The target is the transcription elongation factor GreA from Candidatus Falkowbacteria.

Target sequence: MSDHIILTEEGKVKLEKELEQIKKVRLPAVIEKIEQAKEMGDLSENAEYHDAKDEQGLMMARASEIEGCLKIAIISEPNTSTDEVGMGSCFIAEDATGNRKEYTVVGFNEADPAVGRISNESPIGQAFMNKKPGETVEFEAPRGTIVFKIIEIK

Starting binder: SDDDALIRALKRLIARYARQLRAAIREHARAVREARRNGEEDDEEAKAELFELEIAIFIIQDALYHVQELLIRVIRRKRQ

Predicted complex (target, then binder):
Amino acid sequence: MSDHIILTEEGKVKLEKELEQIKKVRLPAVIEKIEQAKEMGDLSENAEYHDAKDEQGLMMARASEIEGCLKIAIISEPNTSTDEVGMGSCFIAEDATGNRKEYTVVGFNEADPAVGRISNESPIGQAFMNKKPGETVEFEAPRGTIVFKIIEIK
Amino acid sequence: SDDDALIRALKRLIARYARQLRAAIREHARAVREARRNGEEDDEEAKAELFELEIAIFIIQDALYHVQELLIRVIRRKRQ
């Protein structure tokens, strides 16, 4: 597996904008809340202070995540072809029971497996890459073989 | 410290995917119990619904496996 993640230019810009919003808008606002809470005295029992510190922590964690992703990112052009699955492709796949679902192959930072946004670098994402409508993809899972048929690339 | 930022990002992603996986497993377990309670274990529509939930679990497991393998590789690289 590569030590890099692959993003589209749009995906990189989206992350950069989120990072800028965190650093230039959200963190300064929460830091001001913390300073205002400090002016009110005993911090150990100040719920507003502790809530602001928690918010600061979450924002800093997200900013660190984005910075880490950006440092290992390589830019790839999205595939606009409907001939085969590629980076950025949105396609319909049918399982063995006839159920159809929409999946999207995305860059590492945009992956959300719970909603069908599959990293191009994951085993499943790799299996779909370069497949054409009408082709099937098979996976071995603990409960047996899972088969997808690619119906349409949007 | 660049690798440290990446390691933190990967650990957070692992935690997120693990939460998604637990939720998907619970949803599947609830659906299995409901089908059994309603006597629908052999119904084709119920079986298709359960299979869809199994696929969701598999997709999340695959993503989690990938991120875990990447984390291991980054940690080994840092030690070299």
């Amino acid at each position: 597996m590569s030590d890099h993640i692959i993003l589209t230019e749009e995906g990189k810009v989206k992350l950069e904008k989120e990072l800028e919003q965190i650093k230039k808008v959200r963190l300064p606002a929460v830091i001001e809340k913390i300073e205002q809470a400090k002016e009110m005295g005993d911090l150990s029992e100040n719920a507003e202070y502790h809530d602001a510190k928690d918010e600061q922590g979450l924002m800093m964690a997200r900013a660190s995540e984005i910075e880490g992703c950006l440092k290992i990112a390589i830019i790839s052009e999205p595939n606009t072809s409907t001939d085969e699955v590629g980076m950025g492709s949105c396609f319909i796949a049918e399982d063995a029971t006839g159920n159809r679902k929409e999946y999207t192959v995305v860059g590492f930072n945009e992956a959300d497996p719970a909603v069908g946004r599959i990293s191009n670098e994951s085993p499943i994402g790799q299996a779909f890459m370069n497949k054409k409508p009408g082709e099937t993809v098979e996976f071995e899972a603990p409960r047996g073989t899972i088969v997808f048929k690619i119906i349409e690339i949007k | 410290s660049d690798d440290d930022a990446l390691i933190r990002a990967l650990k957070r992603l692992i935690a997120r995917y693990a939460r998604q996986l637990r939720a998907a497993i619970r949803e599947h377990a609830r659906a299995v119990r409901e089908a059994r309670r309603n006597g629908e274990e052999d119904d084709e529509e119920a079986k298709a619904e359960l299979f869809e939930l199994e696929i969701a679990i598999f997709i999340i497991q695959d993503a989690l496996y990938h991120v875990q393998e990447l984390l291991i590789r980054v940690i080994r690289r840092k030690r070299q």

Every structure and every change in binding described here is computed, not measured.

The predicted binding call for A9V+H66S is no change. On the binder's first helix, Val9 packs against target Ile5 and Cys69, where alanine met Glu65. On the second helix, Ser66 keeps target Ser122 but lacks histidine's reach to Met1 and Glu121. The mutations may be individually neutral or may cancel, and the starting binder remains the working design.

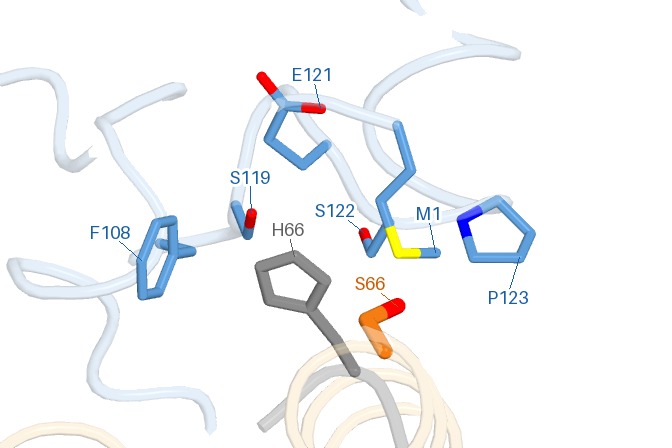
H66S is shown near target Met1, Glu121 and Ser122, with the old side chain gray, the new one orange and target residues blue. In every panel, a dashed line is a polar contact in that particular model; the text goes by what most predictions agree on, which may be fewer bonds.

The modeled complex suggests that E54F+I59L loosens binding relative to the working design. On the second helix, Phe54 touches target Arg143 and Ile146 but cannot form glutamate's salt bridge with Arg143. Binder Leu59 keeps target Pro113 and Ile124 while losing Tyr103. Either the missing charge or the altered branching could be responsible.

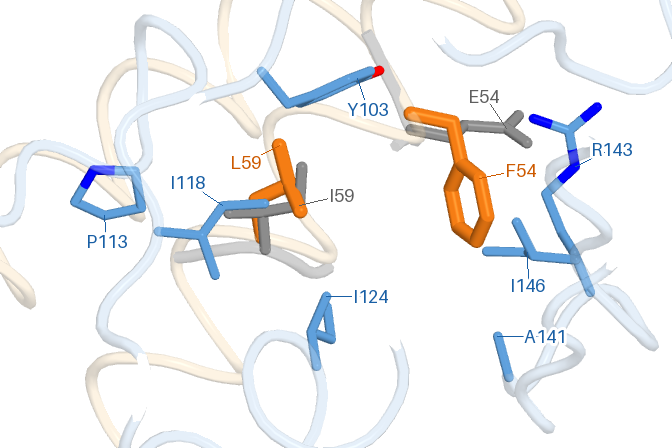
I59L and E54F are shown with target Tyr103, Pro113, Ile124, Arg143 and Ile146.

Next to the working design, the Q20K+I59M variant is predicted to bind far worse. Binder Gln20, on the first helix, had hydrogen-bonded to target Asp112 and packed against Ala114, while Ile59 lay against Tyr103, Pro113 and Ile124. The variant cannot be placed reliably on the target, so no new contacts explain the drop.

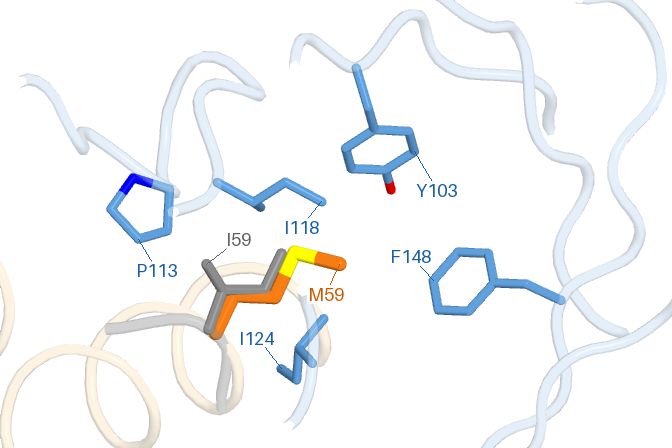
I59M is shown with target Tyr103, Pro113 and Ile124.

With A9V+Y17F, recognition of the target is expected to improve. Binder Val9 again trades target Glu65 for Ile5, and Phe17, also on the first helix, keeps Pro113 and adds Ala111. Binder Leu6 picks up target Ile5 and Phe108. Closer nonpolar packing along this helix plausibly helps, though valine brought no net gain alongside H66S and neither mutation is tested alone. Both enter the working design.

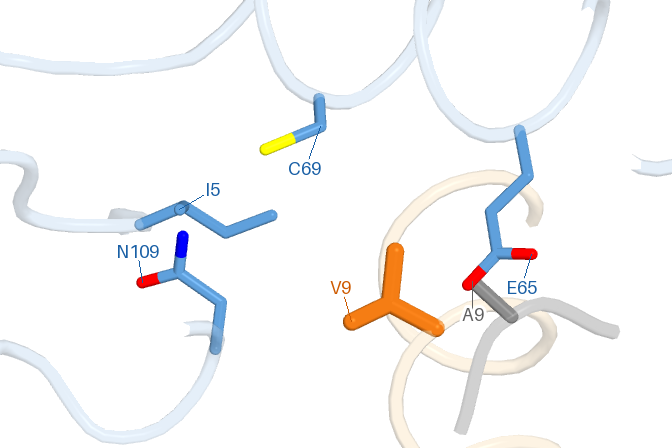
A9V is shown with target Ile5, Glu65 and Cys69.

The modeled complex bearing I55L+L70T is likely much looser than that of the working design. Binder Leu55, on the second helix, retains target Ile146 and Phe148 but loses Asp95. Further along, Thr70 gives up leucine's contact with target Phe108 and only grazes Met1 and Ser2. A short, polar side chain probably covers that aromatic ring poorly, although the change at 55 may also cost.

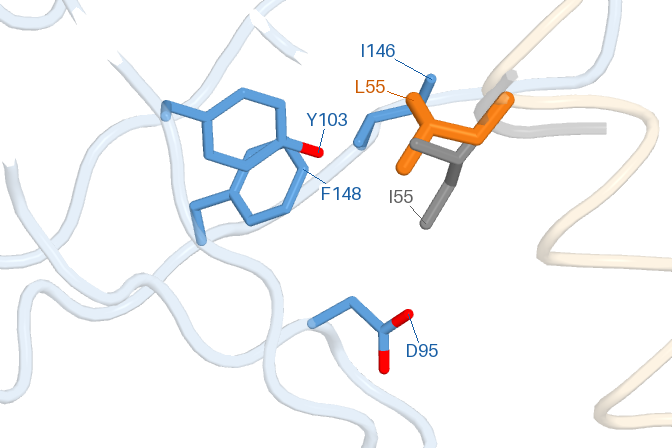
I55L is shown with target Asp95, Ile146 and Phe148.

For L10Q+I60F, the predicted call is a large loss. Binder Gln10, on the first helix, still meets target Phe108, but sets a polar amide where leucine offered hydrocarbon. Phe60, on the second, touches target Ala114 as well as Pro113, while binder Gln20 loses Ala114 and Leu6 loses Phe108. Polarity beside the ring and crowding at the target's Pro113 loop are both plausible causes.

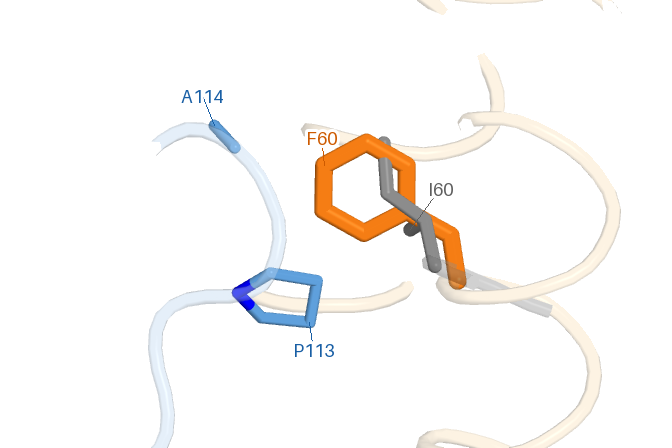
I60F is shown with target Pro113 and Ala114.

Modeling suggests that L13I+H66M weakens binding relative to the working design. Binder Ile13, on the first helix, adds target Glu65 and Asn109 to leucine's contact with Phe108. Met66 keeps target Phe108 and Ser122 and exchanges Glu121 for Met1. Binder Asp2 and Leu6 lose target Ile72 and Phe108 respectively, so the first helix may seat differently despite its new contacts.

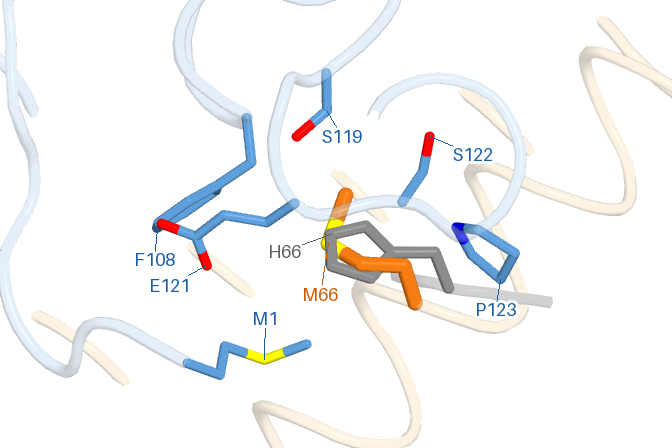
H66M is shown with target Met1, Phe108, Glu121 and Ser122.

Beside the working design, the A48L+A63M variant is predicted to bind much more weakly. Both mutations enlarge alanines on the second helix. Leu48 simply keeps target Thr97, while Met63 extends from target Pro113 to Phe108. Binder Leu6 and Leu10 both lose Phe108, which suggests that methionine displaces the side chains already covering it.

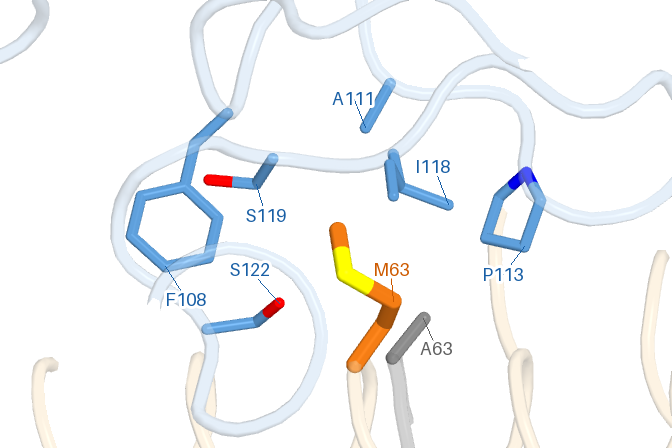
A63M is shown with target Phe108, Pro113 and Ser122.

Should E52R+H66N be made, predicted recognition continues essentially unaltered. In these models, binder position 52 on the second helix only brushes target Asn99, whichever charge it carries. Binder Asn66 loses target Phe108, keeps Glu121 and Ser122, and hydrogen-bonds to Ser119. As with serine earlier, a small polar residue seems acceptable beside this polar loop. The working design stands.

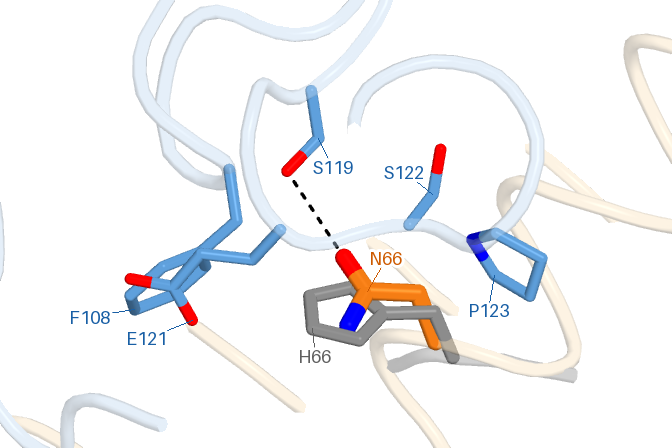
H66N is shown with target Phe108, Ser119, Glu121 and Ser122.

The complex with Q20H+A48E is predicted to be looser than with the working design. Binder His20 scarcely reaches target Asp112 and Ala114, and glutamine's hydrogen bond disappears, perhaps because the rigid ring cannot adopt the same geometry. Binder Glu48 stays against target Thr97, but brings bulk and charge that may also contribute.

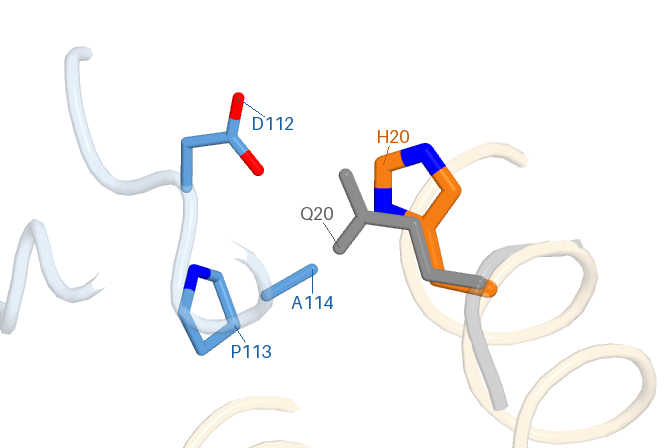
Q20H is shown with target Asp112, Pro113 and Ala114.

The computed call for F58K+D62G is a large loss. In the middle of the second helix, Phe58 had packed into a hydrophobic patch of target Ile124, Phe139, Ala141 and Ile146, of which lysine keeps only Ile146. Binder Asp62 had hydrogen-bonded to target Ser122 and the Ile124 backbone. Glycine forms neither bond and tends to destabilize helices, so both mutations probably hurt.

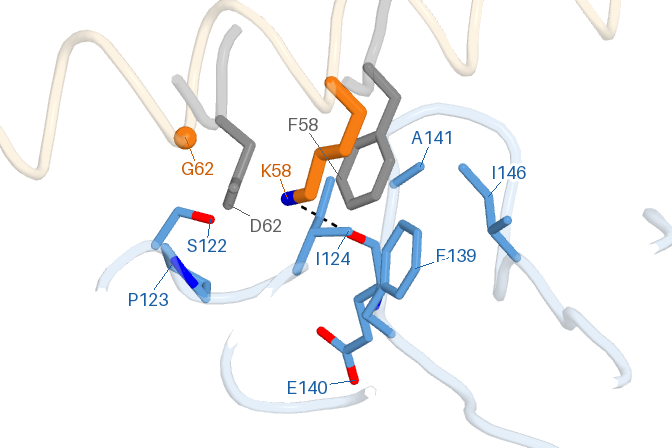
F58K and D62G are shown with target Ser122, Ile124, Phe139, Ala141 and Ile146.

The model suggests that F17M+A63S leaves binding about where the working design has it. Binder Met17 covers target Ala111 and Pro113 as phenylalanine does, so an aromatic ring seems unnecessary. Binder Ser63 keeps target Pro113 and, unlike methionine, stays close to alanine in size. Neither mutation is kept.

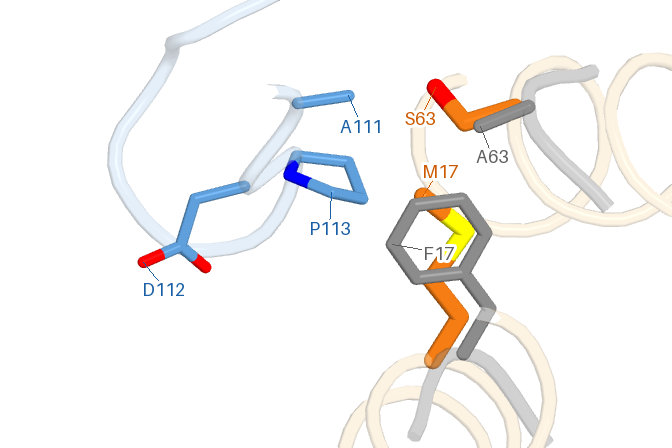
F17M and A63S are shown with target Ala111, Asp112 and Pro113.

Compared with the working design, the F51L+L70M variant is predicted to bind better. On the second helix, Leu51 keeps phenylalanine's contacts with target Asp95 and Thr97, and Met70 keeps leucine's with Phe108. Elsewhere, binder Arg77 regains packing against target Asp3 and His66 loses Phe108. These small shifts do not explain the gain, though flexible methionine may fit the ring more comfortably. Both mutations join the working design.

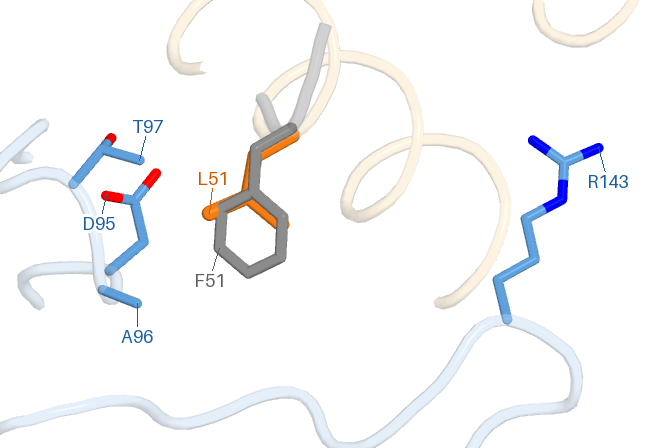
F51L is shown with target Asp95, Ala96 and Thr97.

With Q20R+D62L, predicted recognition deteriorates sharply. Binder Arg20 forms a salt bridge with target Asp112 and keeps Ala114. Binder Leu62 packs against target Pro123 and Ile124 but cannot hydrogen-bond to Ser122 or the Ile124 backbone, and nearby Phe58 loses Ile124. Aspartate probably satisfies polar groups at the start of this target helix, which neither leucine nor glycine can do, though arginine may share the blame.

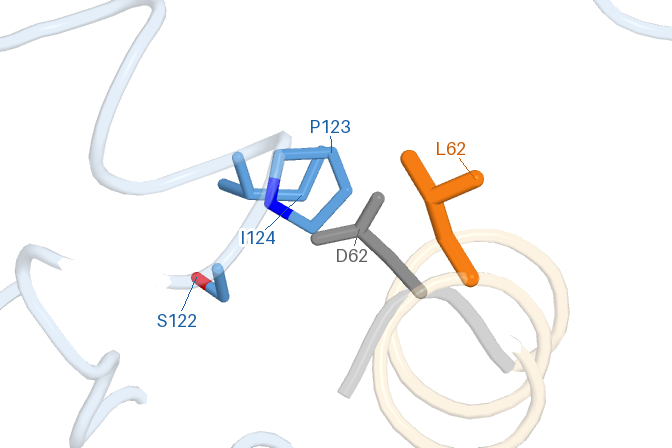
D62L is shown with target Ser122, Pro123 and Ile124.

The modeled complex bearing A48S+E52R is likely no tighter or looser than that of the working design. Binder Ser48 adds hydrogen bonds to target Thr97 and Asn99. Glu52 has a salt bridge with target Lys101 in the current working design, which Arg52 gives up while only skimming Asn99. The effects may offset, or these peripheral contacts may matter little. The variant is not adopted.

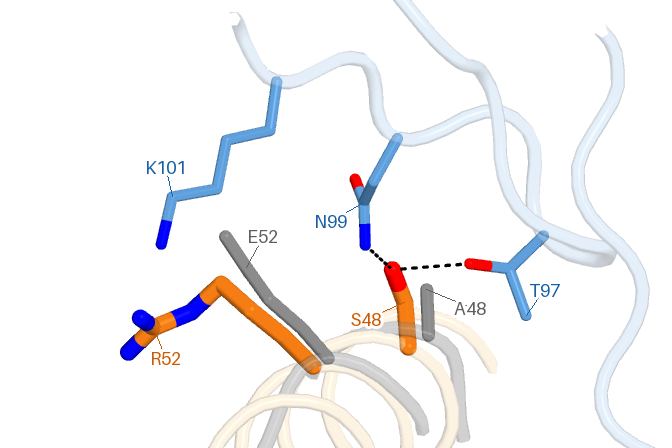
A48S and E52R are shown with target Thr97, Asn99 and Lys101.

For D2N+L13M, the predicted call against the working design is a loss. At the start of the first helix, Asn2 makes no lasting contact where aspartate touched target Ile72, and binder Ala5 loses Gly68. Binder Met13 still meets target Phe108. The end of the helix may be less well anchored, or methionine may fit less closely than leucine.

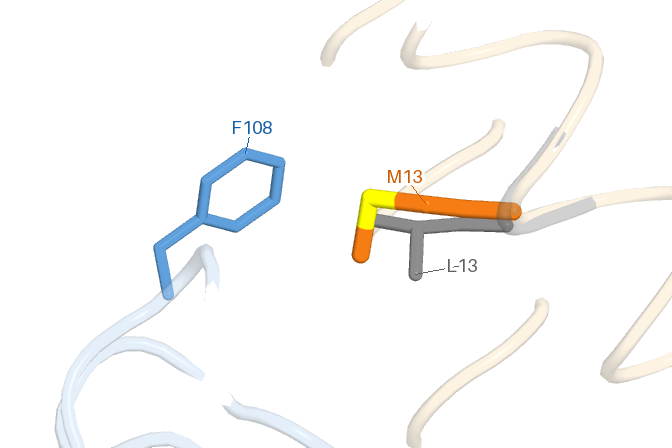
L13M is shown with target Phe108, the old binder overlaid on the new pose.

The best design overall carries A9V+Y17F+F51L+L70M. It is predicted to bind better than the starting binder, with a confidently modeled interface.

Final binder: SDDDALIRVLKRLIARFARQLRAAIREHARAVREARRNGEEDDEEAKAELLELEIAIFIIQDALYHVQEMLIRVIRRKRQ

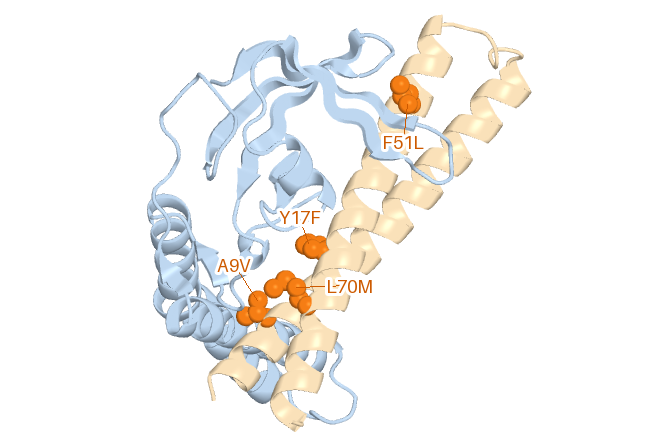
The whole final complex is shown with the target pale blue, the binder pale orange and side chains that differ from the start as orange spheres.

The predictions favor nonpolar cover over two parts of this target, though paired mutations leave each position's role an inference. Around target Phe108, they favor binder Leu6, Leu10, Leu13 and Met70, with Val9 against Ile5 and phenylalanine or methionine at 17 against Ala111 and Pro113. Across target Tyr103, Ile124, Phe139, Ile146 and Phe148, they favor binder Ile55, Phe58 and Ile59, flanked by Leu51 at Thr97 and Ile60 at Pro113.

The favored polar anchors are binder Asp62, at target Ser122 and the Ile124 backbone, and Gln20, at Asp112. Every variant replacing either is predicted to bind worse. Binder Glu54 also seems worth keeping beside target Arg143. Positions 48 and 63 appear to need small side chains, alanine or serine, while 52 accepts either charge and 66 accepts small polar residues.

The predictions disfavor bulk at binder positions 48, 60 and 63, polar residues at 10 and 70, and charge at 58. Even conservative swaps at 13, 55 and 59 appear only in variants expected to bind more weakly, so shape probably matters there as well as hydrophobicity.